Client: The target is profilin from Pancrustacea: MSWQDYVDKQLLASKCVTKAAIAGHDGNLWAKSDGFEVSKDELAKLLQGFDSQELLTSSGVTLAGIKYIYLSGTDRVIRAKSAKVGVHCMKTTQTIVVSLYEDPIQPQQAASVVEKLGDYLLTCGY

My starting antibody Fv, numbered sequentially along each chain (H: and L: mark its residues; target residues have no prefix), is: VH: QVQLQESGPGLVKPSETLSLTCTVSGGSISDPNYLWGWIRQPPGKGLEWIGSISGSGRTLYNPSLKSRVTISVDTSKNQFSLKMNSMTAADTAVYYCARIIRLTTPSPDGNPVLYIDYWGQGTLVTVSS VL: QSALTQPPSVSGAPGQRVAISCTGSSANIGAGSPVHWYQQLPRTAPKLLIYGNDKRPSGVPDRFSGSQSGTSASLVITGLQPEDEADYFCQSFDFSLTAEVFGTGTKVTVL

Predicted structure:
Amino acid sequence: MSWQDYVDKQLLASKCVTKAAIAGHDGNLWAKSDGFEVSKDELAKLLQGFDSQELLTSSGVTLAGIKYIYLSGTDRVIRAKSAKVGVHCMKTTQTIVVSLYEDPIQPQQAASVVEKLGDYLLTCGY
Amino acid sequence: QVQLQESGPGLVKPSETLSLTCTVSGGSISDPNYLWGWIRQPPGKGLEWIGSISGSGRTLYNPSLKSRVTISVDTSKNQFSLKMNSMTAADTAVYYCARIIRLTTPSPDGNPVLYIDYWGQGTLVTVSS
Amino acid sequence: QSALTQPPSVSGAPGQRVAISCTGSSANIGAGSPVHWYQQLPRTAPKLLIYGNDKRPSGVPDRFSGSQSGTSASLVITGLQPEDEADYFCQSFDFSLTAEVFGTGTKVTVL
């Protein structure tokens, strides 16, 4: 089993997210969906935003070169949106799970899938 | 070297609450490499996972039991506990506590794995009027 | 309905090979969740036999081996011995349930 299997089989196969990535807190991608090129700088800013939401409320959330307006967050979850595309990200002990979803997928559907995977990773110490 | 010992009543009346405690010796319940779990086995039947807890108190529950189960940890006594409300005859089983090891390699080559490396001896709980 | 299904029983003569299947789904084994195996001797607690699909803890003989393919896993016992007569359970994580799940259990009988 690989980190790519979590992206493909748990996130994308659910049909509740359209793009996804899993990265380490050092900003390196461990797995991603095709064409979802999230940069190290984008991940570093996102990671900082879990602790300091002001960074994201002022500058937004940028993923794969596209800027999303920050909606809400906690120390573990960040939500953002641009037009018909939503963002749901979850931080775990060693990873960050990044996902996009599009209409007609509801925000709660993406949240459920991403956070179930994130909770599993947290249980495993990731 | 680690030992897990279940304690609690062997007989519970229908509709009452089961309360079990697992005492951990030969190791620390706060060790971040481990989770602490409850599993049950009805006589002559298979194993059912009830839930787990970390030393910091983070829980995960079997969704079929979640509405009536609470797992807690007492780090000062090196113990974790199970409460299960609204017991019925179907809840008659041997209840095991368990130590769950996590294989956590901090790298992209790591593989998330959870498995039970030590089981308690088990304690029979009978639900009968 | 159990998320992991095993045959209720298998049997073999001493020295023979037996295999125990653990059939799951795309929500558990097929999602890449590792499979673990436990041996339960009569009137005892289970003990770990195989972890991470195919790894043996110290003290488990090499006649026990595990494998995983697709949505299923298998435990193989070669050189079957009388002391292998026990119940065997697989275990994996189910992402749809967000729960650990055990297989239905297999009784191995040595003839």

Consultant: All structures and binding effects here are computed estimates that would need testing at the bench.

Client: In CDR-H3, H:T104 rests on G125; in CDR-L3, L:F95 lies against Y6, Q10 and Y120. Tell me plainly whether H:T104I/L:F95G helps or harms binding.

Consultant: It is predicted to harm it greatly, and no reliable complex emerges. Glycine removes a ring that spans the target's terminal helices, a plausible cause, though H:I104 may contribute.

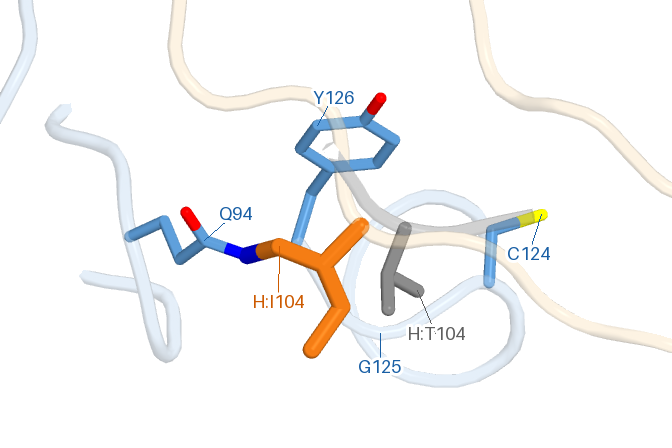
H:T104I near Q94, C124, G125 and Y126, with the old side chain gray, the new one orange and target residues blue. The close-ups each come from a single predicted structure, whose polar contacts are dashed; a bond that most other predictions lack is treated as absent in the text.

Client: H:L60 in CDR-H2 grazes T123, and L:F93 in CDR-L3 sits against Y120. Should H:L60Y/L:F93Y be considered a gain-of-binding variant?

Consultant: Yes, it gains predicted binding and becomes the best design so far. H:Y60 settles onto T123, while L:Y93 keeps Y120. H:P112 adds L121, H:L114 adds Y120 and L:F95 adds L117, though H:R58 leaves L122. Fuller coverage of the C-terminal helix probably helps, but neither tyrosine can take sole credit.

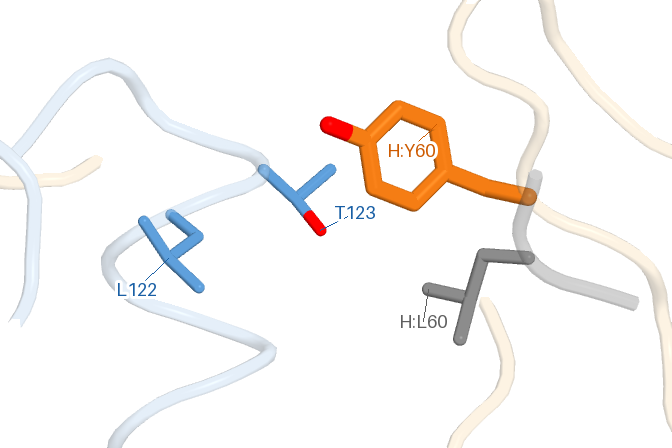
H:L60Y beside L122 and T123.

Client: Building on that, is H:L103F/L:Y93R an upgrade? H:L103 only brushes Y126, and L:Y93 contacts Y120.

Consultant: No, a large predicted downgrade, with no dependable binding arrangement. Charged, flexible arginine may be a poor substitute for a ring against Y120, although the bulkier H:F103 could also interfere.

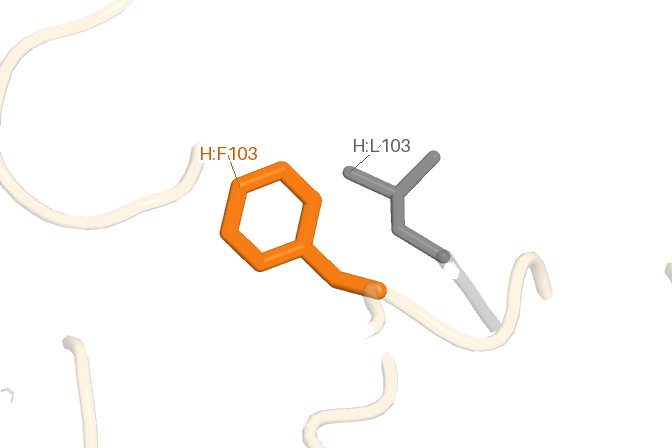
H:L103F, laid onto the earlier design's pose, with no target residue close enough to draw.

Client: H:R58 sits near the similarly charged R76, and H:G110 makes a backbone hydrogen bond to W3. Does H:R58K/H:G110P help or harm?

Consultant: It harms predicted binding. Lysine leaves the like charges together, while proline, which lacks a backbone NH, loses the W3 bond and only skims W3 and Y126. H:N111 gains contact with M1, but H:P112 and H:L114 leave Y120, suggesting a shifted loop.

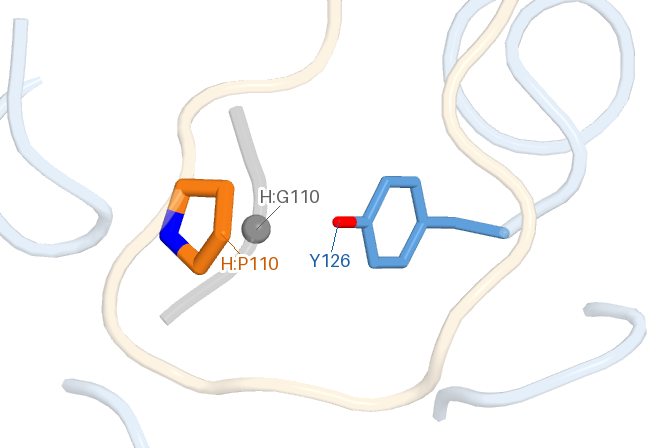
H:G110P beside Y126.

Client: H:L114 covers Y120, T123 and C124; L:F95 covers Y6, Q10, L117 and Y120. Would H:L114I/L:F95Y count as a gain of binding?

Consultant: No, the model shows a loss. H:I114 keeps only C124, L:Y95 trades Y6 for K116, and H:P112 loses Y120. Isoleucine's earlier branching and the added hydroxyl may each disturb a close fit.

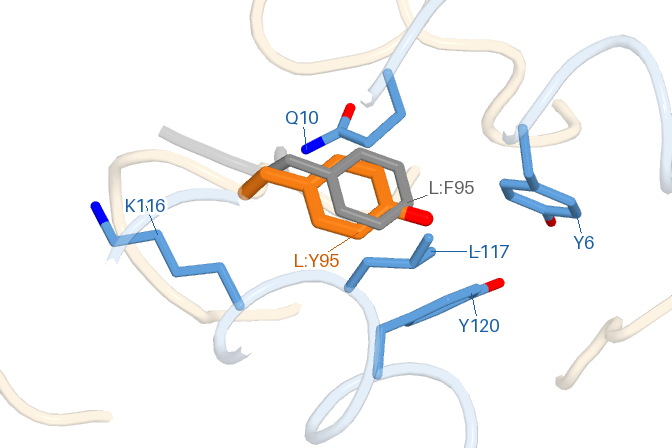
L:F95Y among Y6, Q10, K116, L117 and Y120.

Client: Is H:S107V/H:G110F an upgrade? H:S107 lightly touches W30, Q94 and Y126, and H:G110 has its backbone bond to W3.

Consultant: No, it is predicted to be far worse, and the complex cannot be placed with confidence. Both changes add hydrophobic bulk where CDR-H3 probably needs to turn tightly.

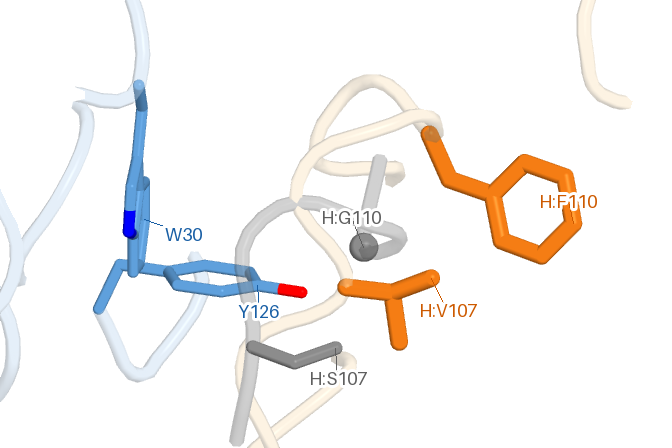
H:G110F and H:S107V with W30 and Y126.

Client: H:P112 nestles among W3, Y6, Y120, L121, C124 and Y126, while H:V113 grazes Y120 and C124. Plainly, does H:P112W/H:V113I help or harm?

Consultant: Predicted binding suffers badly, with no trustworthy structure to inspect. Tryptophan is probably too big for the largely aromatic pocket that proline fills, though H:I113's part is unknown.

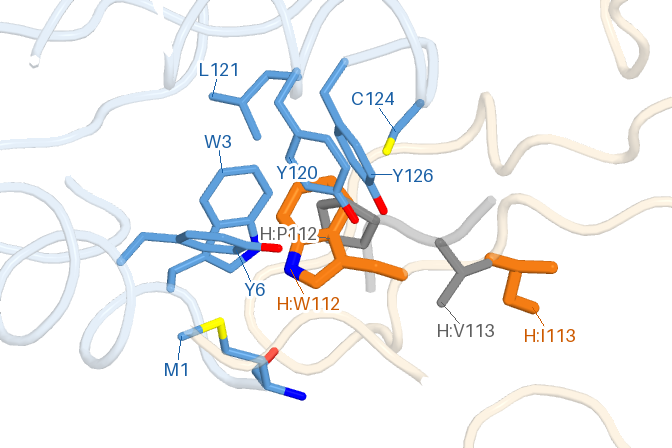
H:P112W and H:V113I amid M1, W3, Y6, Y120, L121, C124 and Y126.

Client: H:P108 lies on W30 and hydrogen-bonds to W3 through its backbone. Changing it along with the pocket proline, is H:P108V/H:P112I a gain-of-binding variant?

Consultant: No, the expected loss is large, and the model finds no convincing fit. Prolines restrain a loop and sit well against aromatic rings, so being hydrophobic may not be enough to replace them.

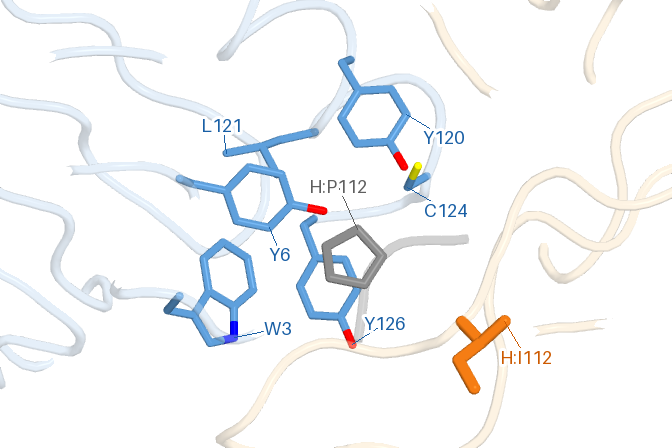
H:P112I, laid onto the earlier design's pose, among W3, Y6, Y120, L121, C124 and Y126.

Client: Back at H:S107, lightly touching W30, Q94 and Y126, and H:G110, bonded to W3: is H:S107G/H:G110S an upgrade?

Consultant: Yes, a predicted upgrade, and now the best design so far. H:G107 makes a backbone hydrogen bond to Q94, H:S110 preserves the W3 bond, and H:N111 bonds to M1's backbone. Glycine may let the loop approach Q94, though the changes aren't separated.

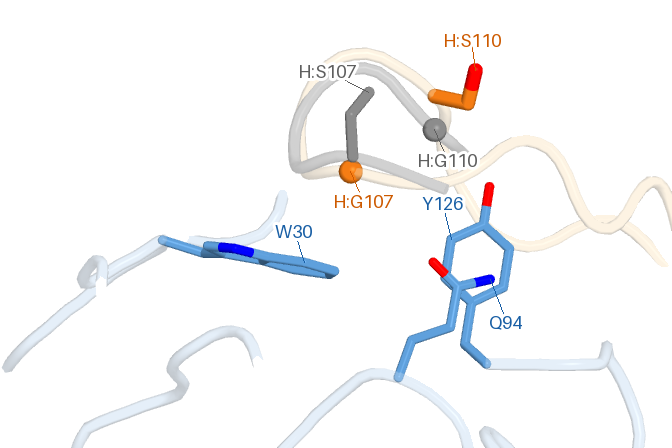
H:S107G and H:G110S near W30, Q94 and Y126.

Client: From there, H:G107 holds Q94, and L:S33 in CDR-L1 just reaches M1. Tell me whether H:G107Q/L:S33F helps or harms.

Consultant: It harms, by prediction. H:Q107 has no stable contact. L:F33 reaches Y6, Q10 and Y120, and L:A31 bonds to Q10, but H:P112 and L:F95 lose Y120 and L:T98 loses K116. The new ring may crowd established partners, and losing the Q94 bond probably costs too.

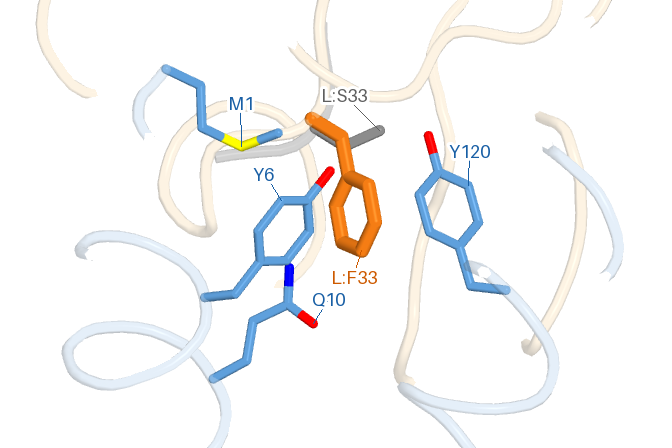
L:S33F with M1, Y6, Q10 and Y120.

Client: H:R102 hydrogen-bonds to T123's backbone and lies against C124; H:P112 occupies its aromatic pocket. Should H:R102L/H:P112I be considered a gain?

Consultant: No, predicted binding falls sharply, leaving no credible complex. Leucine's side chain cannot make that hydrogen bond. Every replacement of H:P112 has fared this way, though always alongside another change.

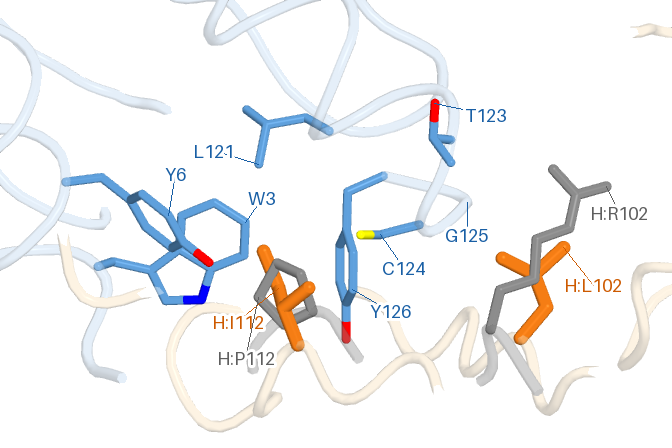
H:P112I and H:R102L with W3, Y6, L121, T123, C124, G125 and Y126.

Client: Is L:S33V alone an upgrade? The serine has only that faint M1 contact.

Consultant: Yes, the predictions make it the best design so far. Valine merely brushes M1 and Y120, but H:N111 now rests on M1 and L:F95 on K116. A modest hydrophobic group may settle its neighbours without the crowding suspected for phenylalanine.

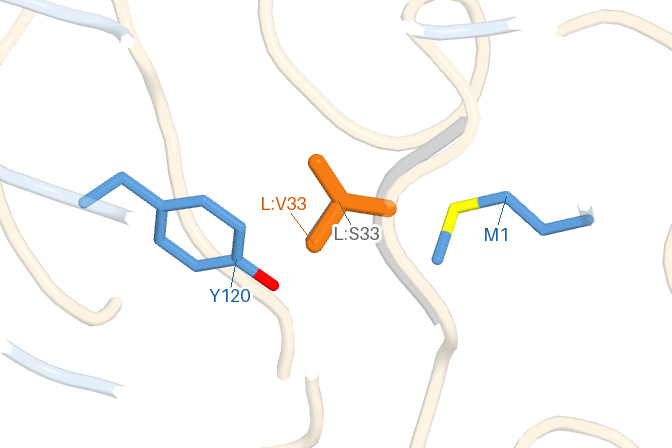
L:S33V near M1 and Y120.

Client: With the valine kept, does H:L103Y help or harm? The leucine skims C124 and Y126.

Consultant: It harms predicted binding. Tyrosine presses against C124, G125 and Y126, yet H:N111 stops resting on M1. The contacts don't clearly explain the result; a ring here may nudge the loop out of place.

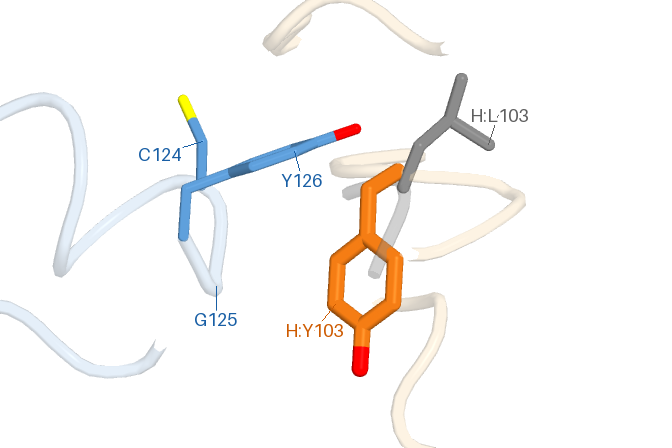
H:L103Y against C124, G125 and Y126.

Client: H:R102 bonds to T123's backbone and touches C124 and G125, while H:P106 grazes Q94. Does H:R102I/H:P106S gain binding?

Consultant: No, it is expected to lose binding. H:I102 retains only C124, and H:S106 still grazes Q94. Arginine probably suits the exposed carbonyls at this helix's end, which isoleucine cannot satisfy. Losing a proline may also loosen the loop.

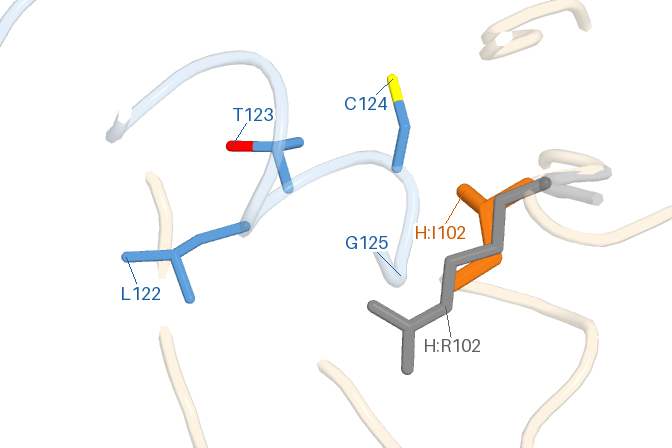
H:R102I beside L122, T123, C124 and G125.

Client: H:S110 bonds to W3 through its backbone and also hydrogen-bonds to Y126; L:P34 in CDR-L1 rests on M1. Is H:S110G/L:P34V an upgrade?

Consultant: Yes, a computed upgrade, and both changes stay. The restored glycine keeps the W3 bond but gives up Y126, which H:N111 now bonds through its backbone. L:V34 keeps M1, and L:A31 settles against Q10. Either loop may have adjusted favorably.

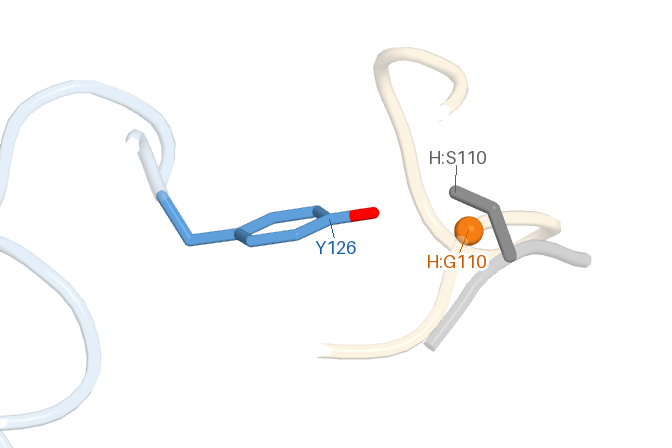
H:S110G next to Y126.

Client: Which design is best overall?

Consultant: That last one, carrying H:L60Y/H:S107G/L:S33V/L:P34V/L:F93Y. It is predicted to bind far better than the start, with a confidently modelled interface: VH: QVQLQESGPGLVKPSETLSLTCTVSGGSISDPNYLWGWIRQPPGKGLEWIGSISGSGRTYYNPSLKSRVTISVDTSKNQFSLKMNSMTAADTAVYYCARIIRLTTPGPDGNPVLYIDYWGQGTLVTVSS VL: QSALTQPPSVSGAPGQRVAISCTGSSANIGAGVVVHWYQQLPRTAPKLLIYGNDKRPSGVPDRFSGSQSGTSASLVITGLQPEDEADYFCQSYDFSLTAEVFGTGTKVTVL

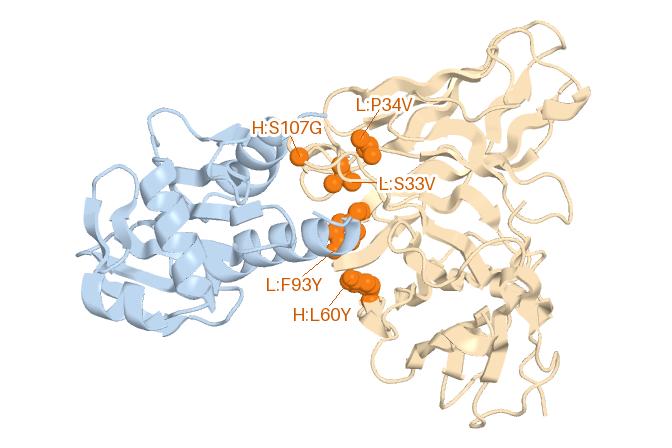
The whole final complex, with the target pale blue, the binder pale orange and side chains that differ from the start as orange spheres.

Client: So what does this target want from a binder?

Consultant: The predictions favor a compact CDR-H3 tip between profilin's terminal helices, with proline at H:112 in the aromatic pocket and at H:108 on W30. Backbone hydrogen bonds from H:T105 and H:N111 to Y126, H:G107 to Q94, and H:P108 and H:G110 to W3 hold the loop. Glycine suits H:107, and glycine or serine suits H:110.

Along the C-terminal helix, they favor arginine at H:102 for T123's backbone, leucine at H:114, tyrosines at H:60 and L:93, and phenylalanine at L:95, reaching across to Y6 and Q10. Modest hydrophobic side chains suit L:33 and L:34, near M1.

They disfavor bulk at the loop tip or H:103, replacing the anchoring prolines or H:R102, and new contacts that come at the expense of Y120. Most of these preferences rest on paired changes; only L:S33V and H:L103Y stand alone.